Researcher: The target is a DUF5615 domain-containing protein from an unclassified Cenarchaeum: MGTSVLVDAQTKGWGTDNEEQIRQAYTDVKYVGESPNLPSDSSDHVIASYCLDNDCDLLTQDKKAYTPWLDQGVDKVHISIFSRGKQTIYLVQKA

The starting nanobody, numbered sequentially, is: DVQLVESGGGLVQPGGSLRLSCAASESISRINSLAWYRQGPGEQRELVAVITNNGFTDYADSVKGRFTISRDNAKNMVYLLMSNLRPEDTAVYYCNRLDYTPWGQGTQVTVSS

Structure prediction before any mutation:
């Protein structure tokens, strides 16, 4: 089964620098703002909605990024630490 | 697998208004995000407006305060009400799911004096 992840705009720098690490866990890696179809100023609700419609996890520096997922009717959201370093990178997943 | 067909475009003078419609071939109630995009001459397609099932909306800065997206899940319709139109709003407008292919034919909006 293919696995997709979206890297939010604030996390893009880390994501591009660490894409090999991301691709060890995910086959499809996308970045907010990479195309005009999901622009870099997309709100947290738009990002959550995209992830839910596309069965896509989220990489973010904001551990509270799960909140819009719950607003859209998801029963449970799992948050874990994807990477520890100069900045902690969280992984947000539908449970 | 859901087909989205755009309509309602036309020629309008600056300051005018249009309402675009997007008719879905199947129920949209399970599609959380629906959006309008536009592509002007020689430009990349850009996201204009998004609406979610719980009613959250978001807009490109260039259209905030002038455009309103809405959806009617019972009628399988998405709408874009465009007010105070400007020449730079001239484009083919597309209705789609966020960052999804294929694209419809779109509907042409031309704002010209």
């Amino acid at each position: 089964m293919g696995t997709s992840v979206l890297v939010d705009a604030q996390t893009k720098g880390w994501g591009t620098d660490n894409e090999e690490q991301i691709r060890q866990a995910y086959t499809d890696v996308k970045y907010v703002g990479e195309s005009p179809n999901l622009p870099s100023d997309s709100s947290d609700h738009v990002i959550a909605s995209y992830c839910l419609d596309n069965d896509c996890d989220l990489l973010t520096q904001d551990k509270k990024a799960y909140t819009p997922w719950l607003d859209q009717g998801v029963d449970k959201v799992h948050i874990s630490i994807f990477s520890r370093g100069k900045q902690t990178i969280y992984l947000v997943q539908k449970a | 697998d859901v087909q989205l067909v755009e309509s309602g475009g036309g020629l309008v003078q600056p300051g005018g208004s249009l309402r675009l419609s997007c008719a879905a071939s199947e129920s949209i109630s399970r599609i959380n995000s629906l959006a309008w995009y536009r592509q002007g001459p020689g430009e990349q397609r850009e996201l204009v407006a998004v609406i979610t099932n719980n009613g959250f909306t978001d807009y490109a800065d260039s259209v905030k305060g002038r455009f309103t997206i809405s959806r009617d899940n019972a009628k399988n319709m998405v709408y874009l009400l465009m007010s105070n139109l400007r020449p730079e709003d001239t484009a083919v407008y597309y209705c789609n799911r966020l960052d999804y292919t294929p694209w419809g034919q779109g509907t042409q909006v031309t704002v010209s004096s």

Where does it sit?

Modeller: Against the target's helical Val46, Ser49, Tyr50 and Asp53, between its Asn37 loop and Gln72. Structures and outcomes here are computed, not measured. Each nanobody mutant is compared with the reference, the best design so far.

Researcher: CDR1's Asn32 hydrogen-bonds to target Ser49, Gln72 and Asp53, and CDR2's Asn54 to target Asp71's backbone. Is predicted binding gained or reduced with Asn32→Tyr + Asn54→Thr?

Modeller: Gained, making this the reference. Tyr32 keeps the backbone bond to Asp53 and lies against target Ser49, Leu52, Asp53 and Gln72, while Thr54 touches Gln72. Broader packing may help, though neither mutation is isolated.

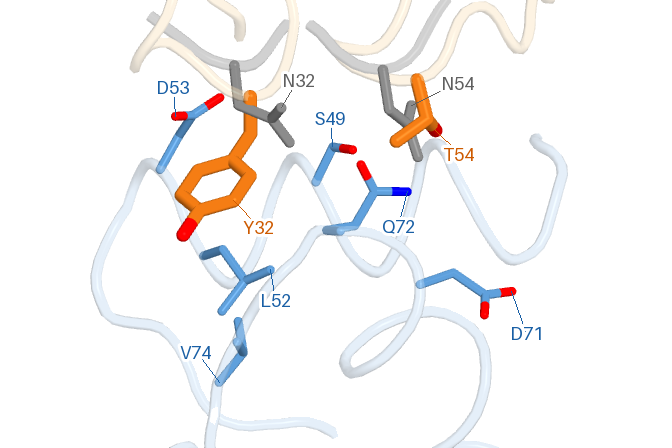
Asn32→Tyr + Asn54→Thr near target Leu52 and Gln72, with old side chains gray, new ones orange and target residues blue. Only one of the repeated predictions is pictured each time, with dashes for its possible hydrogen bonds; some don't hold up in repeat predictions, and the text doesn't count them.

Researcher: CDR3's Asp99 forms a salt bridge with target Lys30 and hydrogen bonds with Asn37 and Tyr50. Is Asp99→Thr predicted to bind worse than the reference?

Modeller: Yes, worse. Threonine touches target Tyr50 and bonds to target Asn54, but the original polar links vanish, probably at a cost.

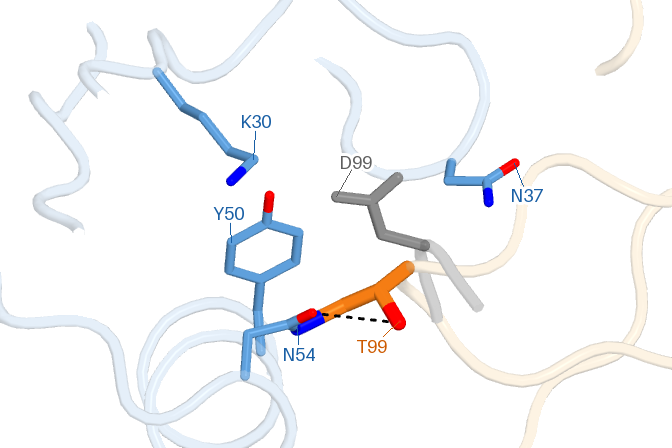
Asp99→Thr with target Lys30, Asn37 and Tyr50.

Researcher: For Asp99→Glu, at that same position, which way does predicted binding move?

Modeller: Downward. Glutamate merely rests against target Tyr50. The charge survives but the salt bridge doesn't, suggesting that side-chain length matters.

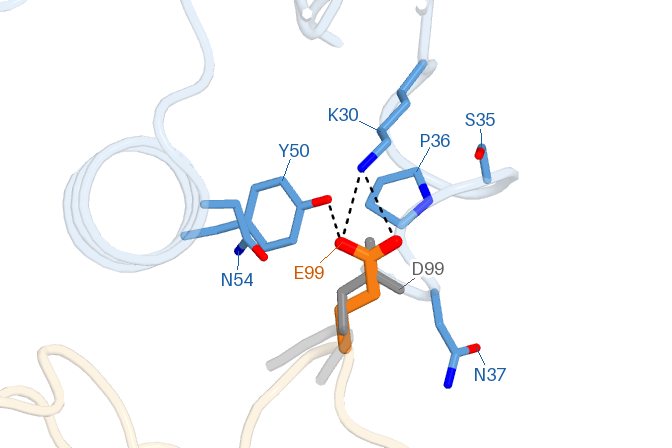
Asp99→Glu with target Lys30, Asn37 and Tyr50.

Researcher: Neighbouring Leu98 touches target Tyr50. Is Leu98→Trp + Asp99→Glu predicted to strengthen or weaken binding?

Modeller: To strengthen it, and both carry forward. Trp98 spans target Asn37, Val46, Tyr50 and Asp53, hydrogen-bonding to Asp53, while Glu99 touches Asn37. Since glutamate alone hurts, the gain likely comes from tryptophan's broad ring and donor NH.

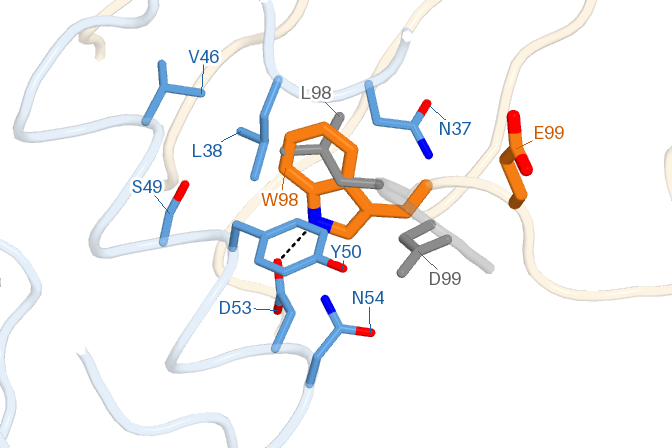
Leu98→Trp + Asp99→Glu with target Asn37, Val46, Tyr50 and Asp53.

Researcher: CDR1's Ser33 hydrogen-bonds to target Ser49 and Asp53. Is modelled binding gained or reduced with Ser33→Gly?

Modeller: Greatly reduced, with no reliable placement on the target. This reference may depend on serine's hydroxyl or its lower flexibility.

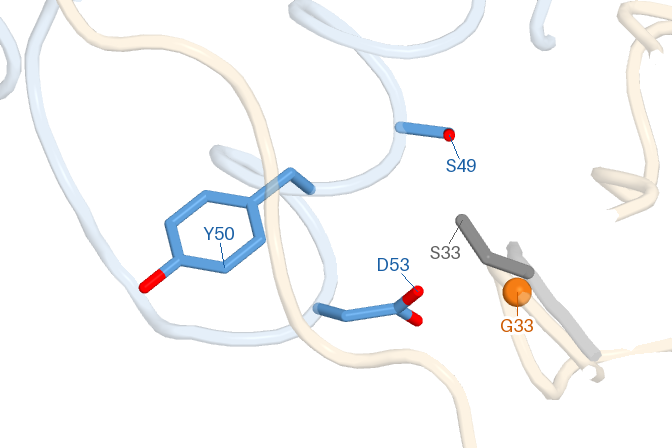
Ser33→Gly overlaid on the reference pose, with target Ser49 and Asp53.

Researcher: CDR3's Arg97 has no consistent target partner. Is Ser33→Gly + Arg97→Ile predicted to bind worse?

Modeller: Yes, far worse, and its position is again uncertain. Isoleucine offers no rescue, but its own effect is unclear.

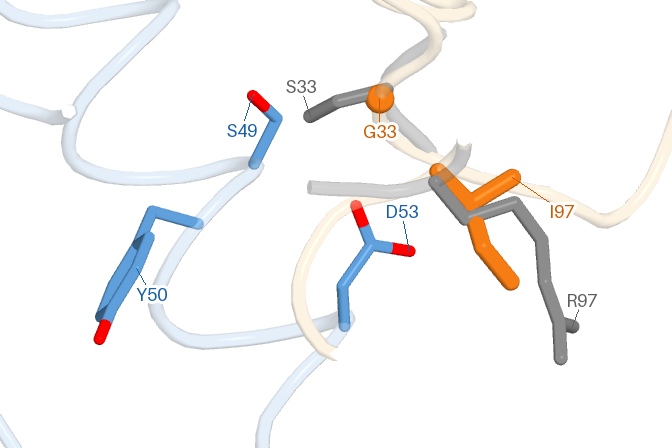
Ser33→Gly + Arg97→Ile overlaid on the reference pose, with target Ser49 and Asp53.

Researcher: CDR2's Asp58 touches target Val46 and hydrogen-bonds to Ser43's side chain and backbone. Which way does Asp58→His move predicted binding?

Modeller: Sharply downward. Histidine meets target Pro39 and Asp41 instead. Its ring apparently cannot replace a compact carboxylate accepting both bonds.

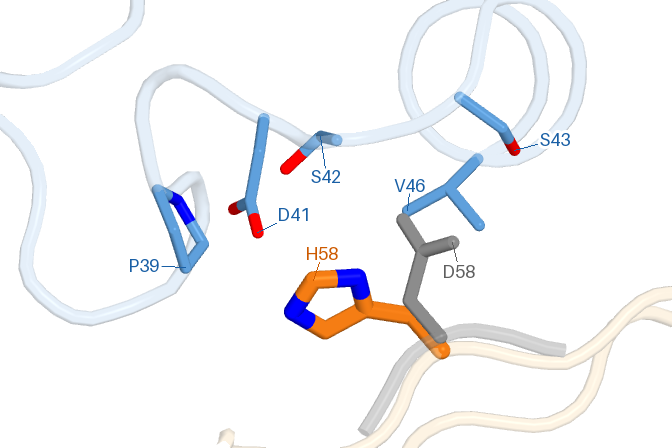
Asp58→His with target Pro39, Asp41 and Ser43.

Researcher: Our Tyr32 now also reaches target Val74, and Thr54 bonds to target Gln72. Is Tyr32→Asn + Thr54→Asn predicted to strengthen or weaken binding?

Modeller: To weaken it greatly, leaving no dependable pose. The original pair probably covers this patch too sparsely.

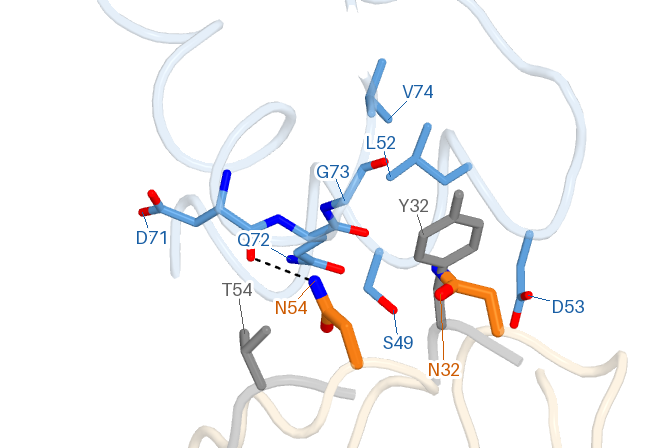
Tyr32→Asn + Thr54→Asn with target Leu52, Gln72 and Val74.

Researcher: Our residues 32 and 33 both bond through their backbones to target Asp53. Is predicted binding gained or reduced with Tyr32→Pro + Ser33→Pro?

Modeller: Greatly reduced, with the binding mode unresolved. Proline lacks a backbone NH and constrains the loop, either of which could disrupt those bonds.

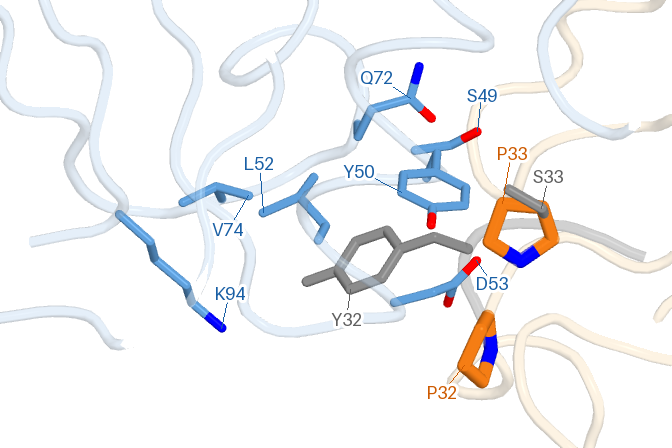
Tyr32→Pro + Ser33→Pro overlaid on the reference pose, with target Ser49 and Asp53.

Researcher: CDR2's Asn53 hydrogen-bonds to target Gln72's backbone. Is Asn53→Arg predicted to bind worse?

Modeller: No, better, and it becomes the reference. Arginine keeps that bond, and our Tyr32 gains a backbone bond to target Ser49. Positive charge may suit the nearby acidic residues, but no new salt bridge shows this.

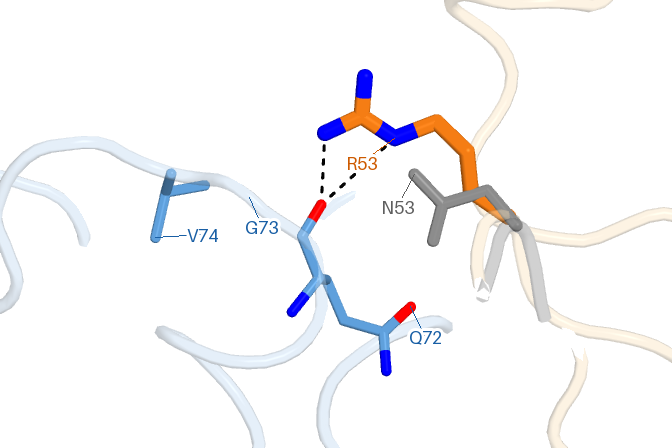
Asn53→Arg with target Gln72, Gly73 and Val74.

Researcher: Our Asp58 still holds target Ser43. Which way does Asp58→His move predicted binding now?

Modeller: Sharply downward. Histidine touches only target Asp41, and losing the Ser43 bonds is again the likely cause.

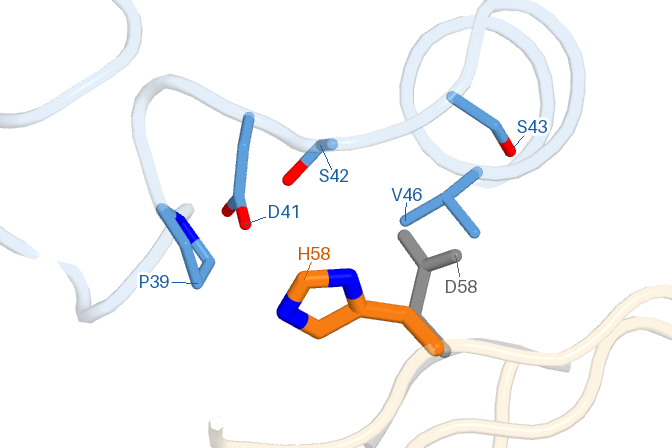
Asp58→His with target Asp41, Ser43 and Val46.

Researcher: Our Ser33 still bonds to target Ser49 and Asp53. Is Ser33→Gly now predicted to strengthen or weaken binding?

Modeller: To strengthen it, so it carries forward. Glycine keeps the backbone bond to Asp53, our Arg97 forms a salt bridge with that aspartate, and Trp98 reaches target Ser49. Removing the side chain may make room. Only our Arg53 distinguishes this from the earlier glycine mutant, and the contacts don't explain the reversal.

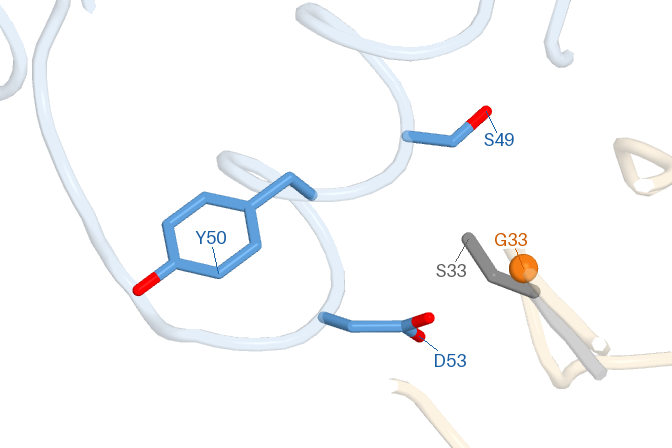
Ser33→Gly with target Ser49, Tyr50 and Asp53.

Researcher: CDR2's Phe56 rests on target His45, near our Asp58's bonds to Ser43. Is modelled binding gained or reduced with Phe56→Leu + Asp58→Asn?

Modeller: Greatly reduced, without a trustworthy pose. Losing the ring, the charge or both could be responsible.

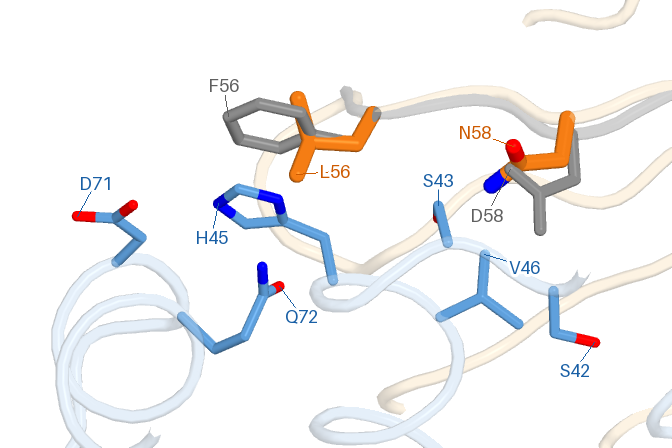
Phe56→Leu + Asp58→Asn overlaid on the reference pose, with target Ser43 and His45.

Researcher: CDR2's Thr52 touches target His45, Val46 and Ser49 and bonds to Gln72, while our Trp98 spans the helix. Is Thr52→Val + Trp98→Leu predicted to bind worse?

Modeller: Yes, far worse, with no clear placement. Both mutations remove hydrogen-bonding groups, and leucine covers less surface, but their effects can't be separated.

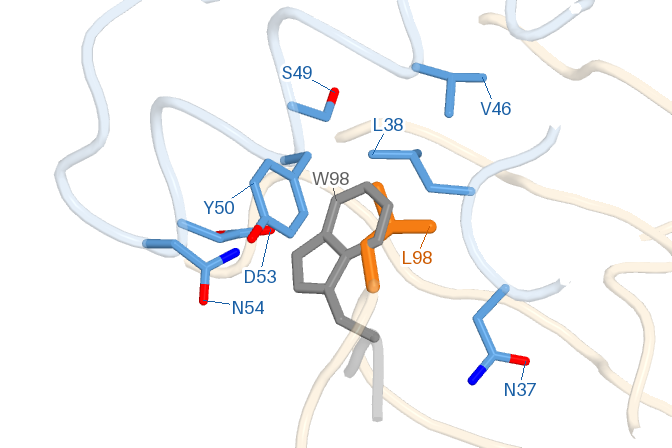
Trp98→Leu with target Val46, Tyr50 and Asp53.

Researcher: With our Phe56 on target His45 and Trp98 bonded to target Asp53, which way does Phe56→Trp + Trp98→Phe move predicted binding?

Modeller: Sharply downward. Trp56 still meets His45, and Phe98 touches target Val46, Ser49 and Tyr50 but loses Asn37 and Asp53. Our Asp58 also loses a bond to Ser43. The missing indole at 98 may matter, as may bulk at 56.

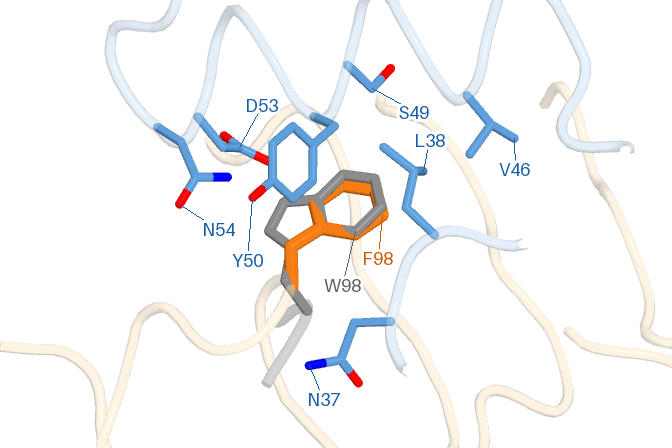
Trp98→Phe with target Asn37, Tyr50 and Asp53.

Researcher: Our Tyr32 covers target Leu52 and Gln72, and CDR3's Tyr100 hydrogen-bonds to target Asn54 and Asp53's backbone. Is Tyr32→Ile + Tyr100→Phe predicted to strengthen or weaken binding?

Modeller: To weaken it greatly, with no convincing pose. The lost ring at 32 and the lost hydroxyl at 100 are both plausible causes.

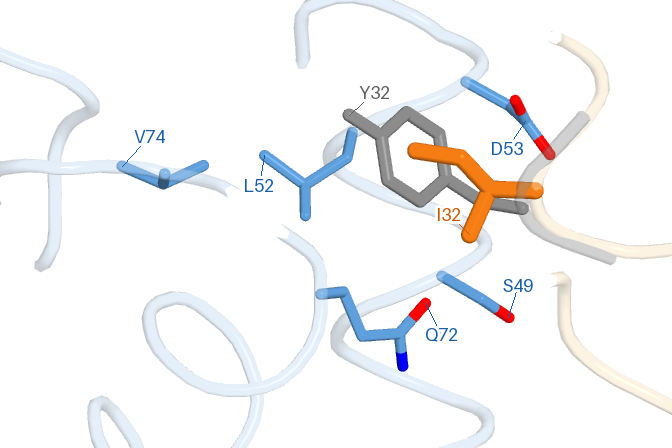
Tyr32→Ile with target Ser49, Leu52 and Gln72.

Researcher: Which design comes out best?

Modeller: The one with Asn32→Tyr + Ser33→Gly + Asn53→Arg + Asn54→Thr + Leu98→Trp + Asp99→Glu. It is confidently placed and predicted to bind far better than the start: DVQLVESGGGLVQPGGSLRLSCAASESISRIYGLAWYRQGPGEQRELVAVITRTGFTDYADSVKGRFTISRDNAKNMVYLLMSNLRPEDTAVYYCNRWEYTPWGQGTQVTVSS

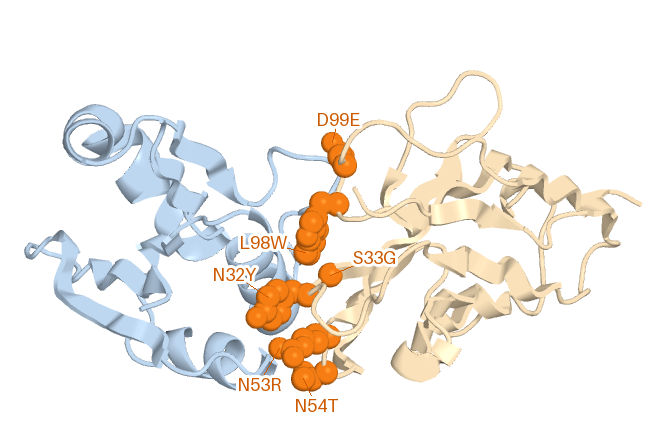
The final complex, target pale blue and nanobody pale orange, with changed side chains as orange spheres.

Researcher: What does this target want from a binder?

Modeller: The predictions favor broad aromatics on its helix, with polar partners around target Asp53. Nanobody Trp98 supplies both, Tyr32 covers target Leu52 and Gln72, and Arg97, Tyr100 and the CDR1 backbone converge on that aspartate. In CDR2, they favor Asp58 against target Ser43 and Arg53 beside target Gln72. Thr52, Thr54 and Phe56 complete that face, though none is varied alone.

They disfavor histidine at 58, paired prolines at 32 and 33, and the combinations that shrink 32 or 98. Context matters too: Gly33 helps only with Arg53 present, and Glu99 features in a predicted gain only alongside Trp98.